The target was a DUF2325 domain-containing protein from Thermodesulfobacteriota, possibly a single domain of it.

Target sequence: MGKSVLVVGGLDRLASRYEETVCASKCRFYHHCGDCNGGKRKLYRLVERADVIFCPIDITSHTACVLIKKRCKKQGKPFFFLRSSSLSLFKKALNKWLEKQGGSHEALILRA

Starting nanobody, numbered sequentially: EVQLVESGGGLVQAGGSLRLSCVASGITSELYFMAWYRQPPGNERDWVATISVGGTEYADSVKGRFTVSRDNAKNTLYLQMNSLEPEDTATYYCWDLIRDIWGQGTLVTVSS

In silico complex, binder last:
Amino acid sequence: MGKSVLVVGGLDRLASRYEETVCASKCRFYHHCGDCNGGKRKLYRLVERADVIFCPIDITSHTACVLIKKRCKKQGKPFFFLRSSSLSLFKKALNKWLEKQGGSHEALILRA
Amino acid sequence: EVQLVESGGGLVQAGGSLRLSCVASGITSELYFMAWYRQPPGNERDWVATISVGGTEYADSVKGRFTVSRDNAKNTLYLQMNSLEPEDTATYYCWDLIRDIWGQGTLVTVSS
Repeated sequence: MGKSVLVVGGLDRLASRYEETVCASKCRFYHHCGDCNGGKRKLYRLVERADVIFCPIDITSHTACVLIKKRCKKQGKPFFFLRSSSLSLFKKALNKWLEKQGGSHEALILRA
Repeated sequence: EVQLVESGGGLVQAGGSLRLSCVASGITSELYFMAWYRQPPGNERDWVATISVGGTEYADSVKGRFTVSRDNAKNTLYLQMNSLEPEDTATYYCWDLIRDIWGQGTLVTVSS
């Protein structure tokens, strides 16, 4: 299934590894660095296109996290805060979400 | 369960200072993403400041006057408020973004 996955945060050198992980799962990868100083329109367009949003809180600005939470709740869009930006945590969270197209993945996500 | 309790509000003259505290109690894990909001009388809640693992951020109206900090050993969030103005009069709330819980608020009144 060709799902679109948005990751929000300053991935830096991790960006290509995240992209590889998403593409290996046959999904489309989108990225936003979390900088909204020039406005939030680009972030919101990416949220509209994404099927799921992941925000590793150690590399994502608090303003971006608040905006994502507010926008995604308004639109009923799935979003998840990750406790860290580690590649293995992201990989587990993504795979669990893909499997949850009929199940639960609460244990890997900071949201209670 | 986690509960947030604010304290330290009161009456202060313009130009004065107050320090607010927000104590988290209950089953404890890290306070990953915490914020202060305020609600002036007859108005909506406005964002004041945020502290997370990624750092701090402030609303323009309080930059340079307010400082948010935390003591993880005590599970306590602080808001140091200096150079207070009558426009700072509000009920101040702390918010845990991850758990989506709010405190009951503490009233700050700044008199001229």

All structures and outcomes described here came from computation, and no affinity was measured.

The first variant, Y32F/S52N, altered the nanobody's Y32 in CDR1, which lay against target I57 and L110, and S52 in CDR2, which had no stable contact. It was a better predicted binder than the starting design and became the template, the best design so far. F32 met target I57 and R83, while N52 hydrogen-bonded to the backbone of I57. The longer amide may have reached where serine could not, although neither change was tested alone.

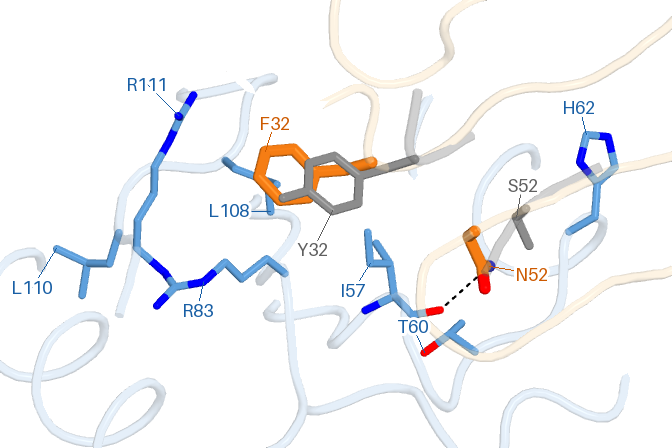
Y32F/S52N near target I57 and R83, with old side chains in gray, new ones in orange and target residues in blue. Each close-up shows one of several predicted models, with close polar atoms joined by dashes; only those that persist from model to model count as bonds in the text.

S29K/V53I/G54R replaced a CDR1 serine hydrogen-bonded to target R111, a CDR2 valine resting on target I57 and D58, and a glycine that grazed D58. The variant scored far below the template and could not be placed reliably. Added bulk in CDR2 or positive charge near the target's arginines may have interfered.

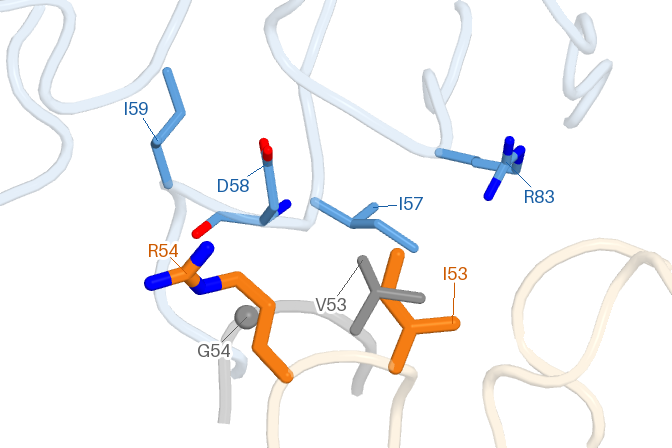
V53I and G54R beside target I57, D58, I59 and R83.

S29F/I98V also replaced the serine bonded to target R111, and shortened a CDR3 isoleucine that leaned on target F81. The modelled interface deteriorated. Framework W47 gained a hydrogen bond to target H62, but F29 found no lasting partner and V98 only brushed target K69, R111 and A112. Losing the R111 bond, the F81 contact or both could explain the decline.

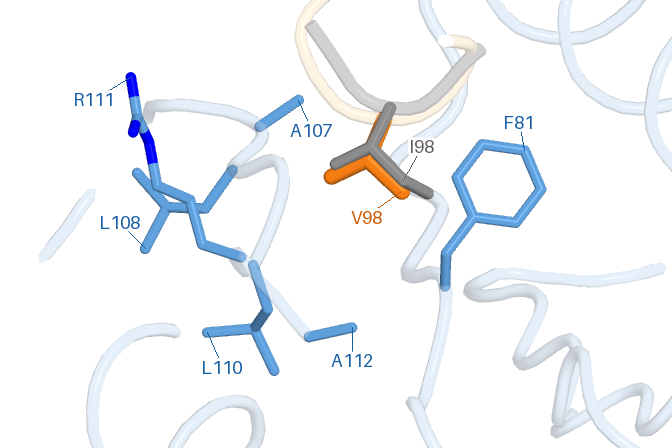
I98V among target F81, L110, R111 and A112.

F32I/F33Y/I98V paired the same CDR3 change with two in CDR1, where F32 touched target I57 and R83, and F33 covered target I57, H62 and C65. This combination was predicted to be advantageous and became the template. Y33 kept the phenylalanine's contacts and added a hydrogen bond to H62. Since I32 and V98 made only glancing contacts, the new hydroxyl was the likeliest contributor, though it was not isolated.

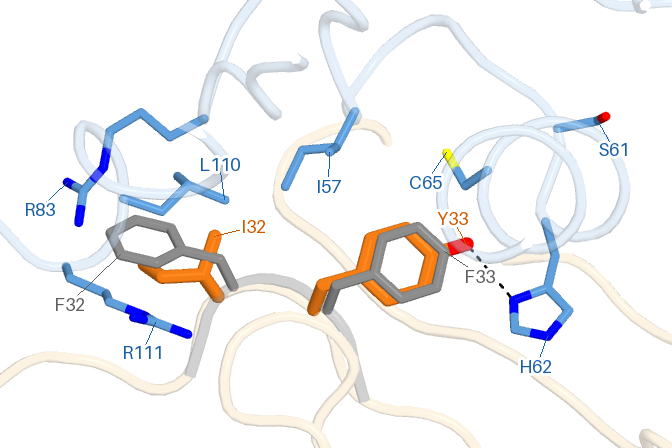
F32I and F33Y near target I57, H62, C65 and R83.

D100E lengthened a CDR3 acid that lay against target K69 and formed a salt bridge with target K73. The result was a poorer predicted binder. E100 paired with K69 instead of K73, and the binder's E30 gained a bridge to target R83. With the charge unchanged, the shorter aspartate apparently suited the position of these helical lysines better.

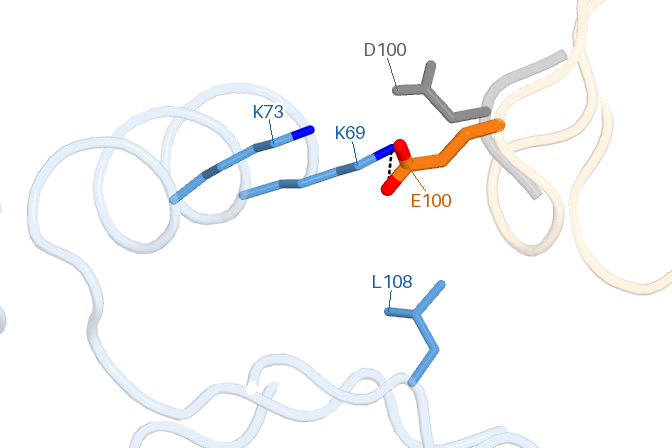
D100E beside target K69 and K73.

In I32Y/E57L/V98M, the outgoing I32 lightly touched target I57 and R83, and V98 skimmed target K69. The binder's E57, in CDR2, rested on target S61 and hydrogen-bonded to the backbone of target H62. The modelled interface deteriorated sharply, leaving no dependable pose. Leucine's side chain cannot accept a hydrogen bond, which offered one possible cause among the three changes.

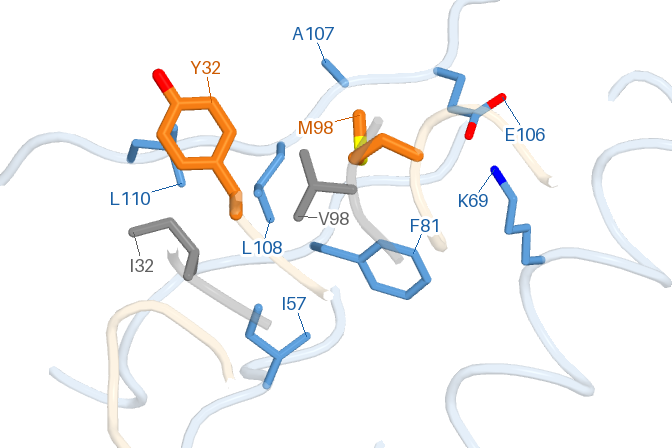
I32Y and V98M with target I57, K69 and F81.

N52R/W95L/D100W exchanged the asparagine bonded to target I57, a CDR3 tryptophan spanning target H62, V66 and K69, and the aspartate paired with target K73. It was predicted to be severely damaging, and its position was uncertain. Giving up a short amide, a broad ring and a complementary charge together probably removed too much support.

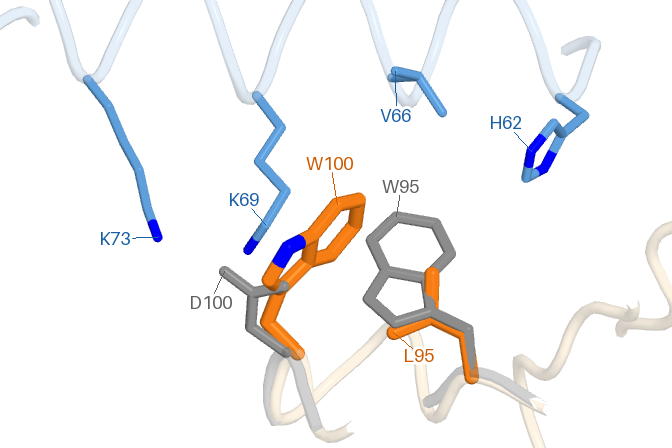
W95L and D100W, overlaid on the template's pose, near target H62, V66, K69 and K73.

E30K/V53H/E57T involved a CDR1 glutamate at the edge of target R83, the valine against target D58 and the glutamate at target S61 and H62. This variant was a much poorer predicted binder, with no credible placement. Lysine might have been repelled by R83, and threonine might have been too short to reach the H62 backbone.

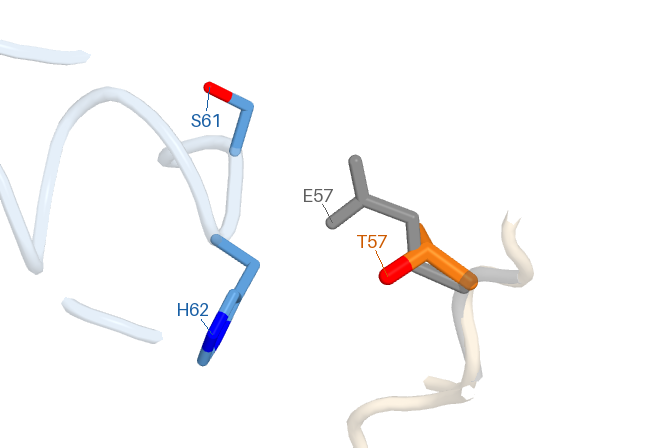
E57T, overlaid on the template's pose, beside target S61 and H62.

I32V/T50D/E57R trimmed the residue loosely touching target I57 and R83 and replaced T50 and E57 of CDR2, both hydrogen-bonded to target H62. It scored well below the template, and no trustworthy complex emerged. A new charge at position 50 and a reversed one at 57 could each have disturbed the bonding around that histidine.

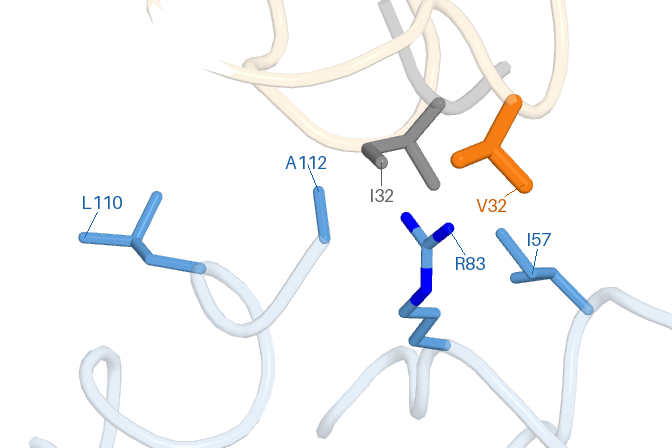
I32V near target I57, R83 and L110.

Y33W/N52S changed the tyrosine bonded to target H62 and the asparagine bonded to the backbone of target I57. The pair was predicted to be damaging. W33 lay on target I57, C65 and F81 but left H62, and S52 scarcely reached I57. The binder's W95 also lost H62 and its L97 lost F81, although E30 bridged to target R83. The larger ring seemingly could not make up for the missing hydrogen bonds.

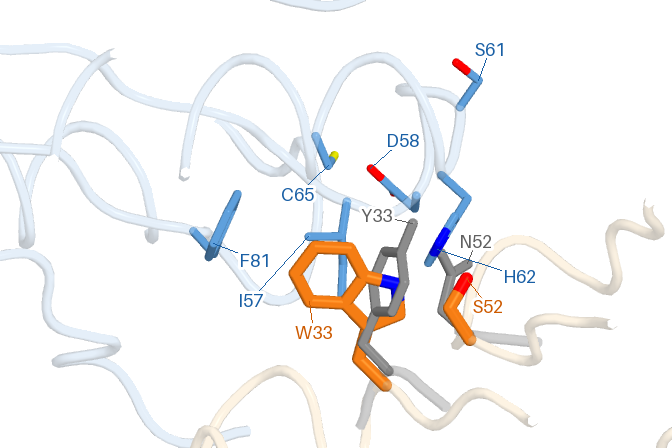
Y33W and N52S with target I57, H62, C65 and F81.

I32L substituted an isomer for the isoleucine that grazed target I57 and R83. The variant scored below the template. L32 settled against R83 and no longer touched I57, a small shift that did not clearly explain the outcome.

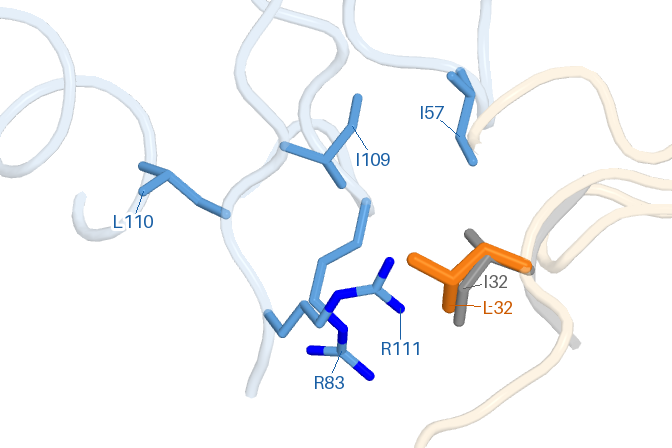
I32L near target I57 and R83.

Y33R replaced the ring that covered target I57, H62 and C65 and hydrogen-bonded to H62. With this single change the modelled interface deteriorated greatly, and the nanobody had no reliable pose. A flexible, charged side chain was probably ill suited to this largely nonpolar patch.

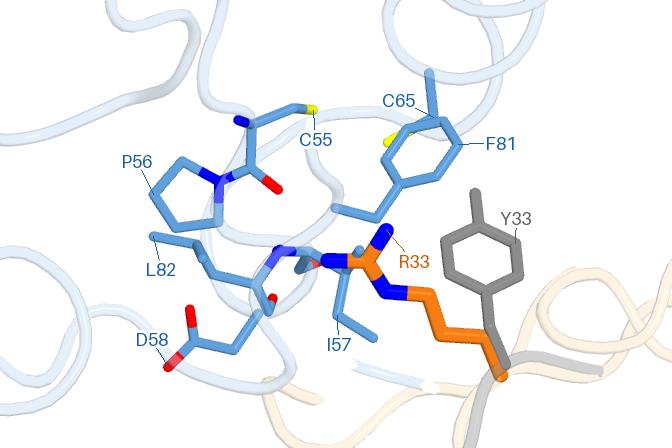
Y33R, overlaid on the template's pose, near target I57, C65 and F81.

Y33F/V98F/D100K removed the hydroxyl bonded to target H62, enlarged the valine near target K69 and reversed the charge paired with target K73. It was a far poorer predicted binder whose placement remained unresolved. Because earlier designs had accommodated F33, repulsion between K100 and the target's lysines, or crowding by F98, may have contributed.

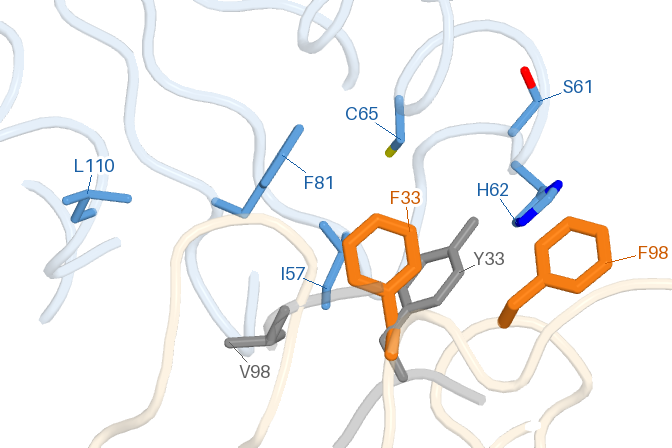
Y33F and V98F near target I57, H62, C65 and F81.

N52M/E57H/W95Y altered the binder's links to the backbones of target I57 and H62, along with the tryptophan over target H62, V66 and K69. The changes were predicted to be highly damaging and yielded no convincing pose. Methionine lacked the amide that had bonded to I57, and tyrosine offered a smaller ring, but their effects could not be separated from that of H57.

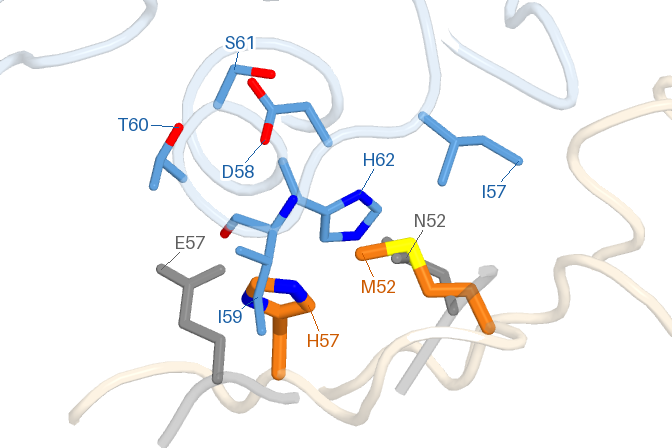
N52M and E57H along target I57, S61 and H62.

L97V shortened a CDR3 leucine that touched target F81 and hydrogen-bonded through its backbone to target K69. The modelled interface improved, and this variant became the template. V97 retained F81 but lost the bond, and framework Y37 lost contact with target H62. However, the binder's Y33 reached F81, while its E30 and D100 gained salt bridges to target R83 and K69, respectively. The benefit therefore seemed to come from adjustments elsewhere in the interface.

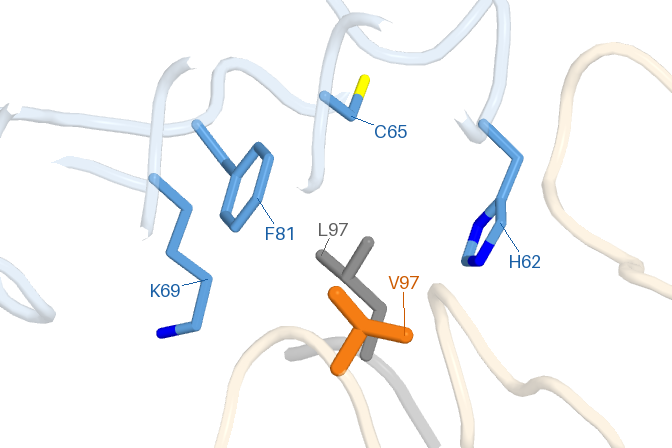
L97V among target H62, C65, K69 and F81.

A35S/T50P changed a CDR1 alanine just within reach of target H62 and the threonine that packed against and hydrogen-bonded to it. The variant scored far below the new template and lacked a dependable pose. Proline removed the bonding hydroxyl and may also have distorted the binder's backbone.

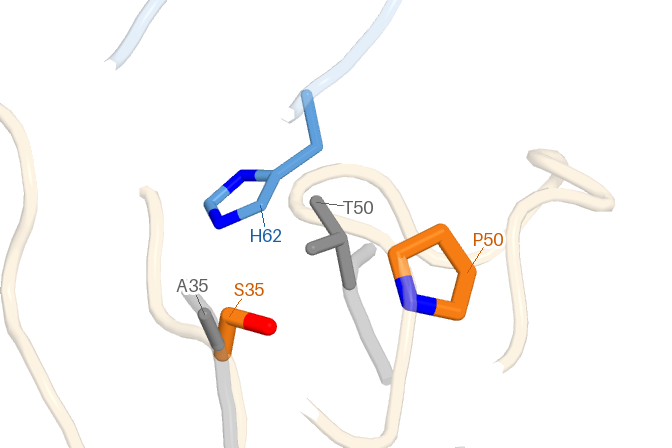
A35S and T50P, overlaid on the template's pose, around target H62.

E30D/Y33F/V98M shortened the acid paired with target R83, removed the hydroxyl bonded to target H62 and lengthened the valine now resting on target I109. The modelled interface deteriorated substantially, with no secure placement. Weakening both polar links was a plausible cause, though M98 had also been present in an earlier variant that could not be placed.

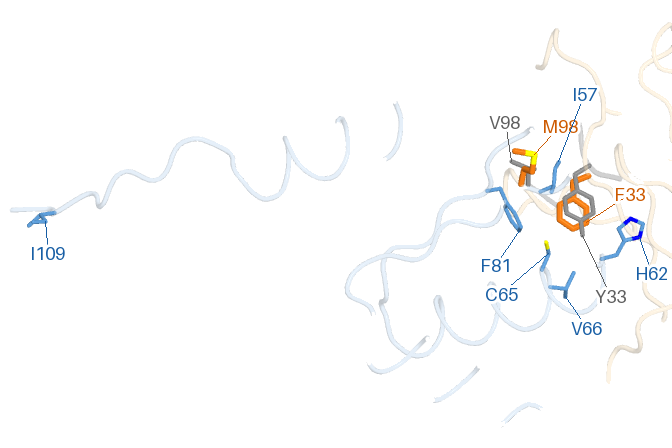
Y33F and V98M near target I57, H62, F81 and I109.

I32Y/V97F/V98I enlarged residues that had grazed target I57 and R83, touched target F81 and touched target I109, respectively. This was a better predicted binder and became the template. Y32 lay against R83, and I98 took up contact with F81 while Y33 lost it. F97 spread across target C65, V66, K69 and F81 and restored the backbone hydrogen bond to K69. Its ring plausibly filled the space between the target's helix and strand, although it was not tested alone.

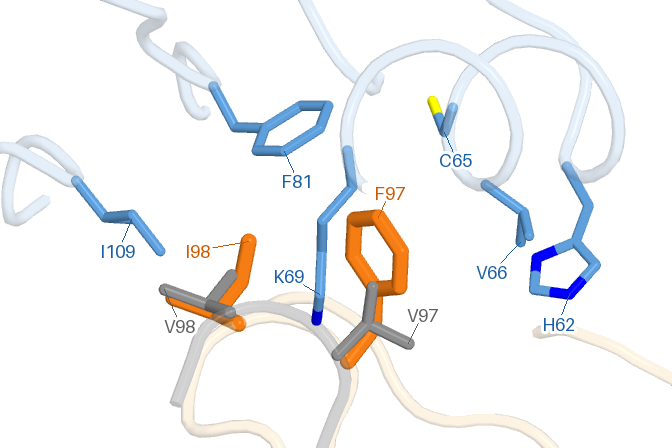
V97F and V98I against target C65, V66, K69 and F81.

That variant was the best overall, scoring far above the starting design with a confidently predicted interface. Positions 32 and 98 had returned to their original residues, leaving F33Y, S52N and L97F as the net changes.

Final nanobody: EVQLVESGGGLVQAGGSLRLSCVASGITSELYYMAWYRQPPGNERDWVATINVGGTEYADSVKGRFTVSRDNAKNTLYLQMNSLEPEDTATYYCWDFIRDIWGQGTLVTVSS

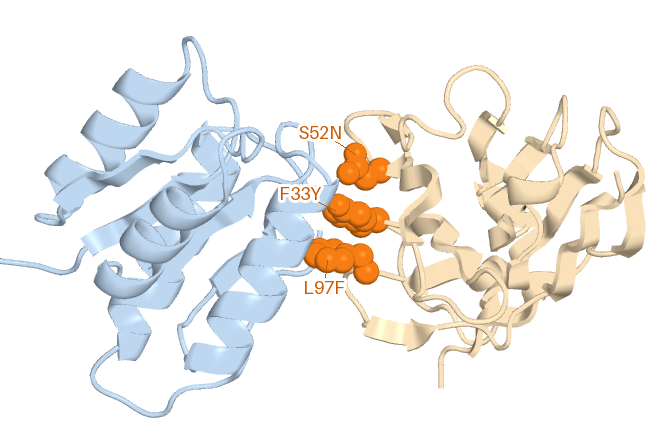
The final complex, with the target in pale blue, the binder in pale orange and side chains differing from the start as orange spheres.

Taken together, the predictions favored surrounding target H62 with rings and hydrogen-bonding groups. The binder's Y33, Y37 and T50 bonded to it, E57 held its backbone, and W47 and W95 packed against it. Along the neighboring target loop, they favored an amide at binder position 52 for the I57 backbone, with valine at 53 against I57 and D58. The target's C65, V66 and F81 suited hydrophobic CDR3 residues, best represented by W95, F97 and I98, although size alone was no guide, since valine had outscored leucine at 97. Target K69 and K73 were better served by aspartate than glutamate at 100, while position 32, near target R83, showed no simple preference.

The predictions argued against arginine at binder position 33 and, less directly because the changes came in groups, against replacing T50, N52, V53, E57 or W95, or placing positive charge opposite the target's lysines and arginines.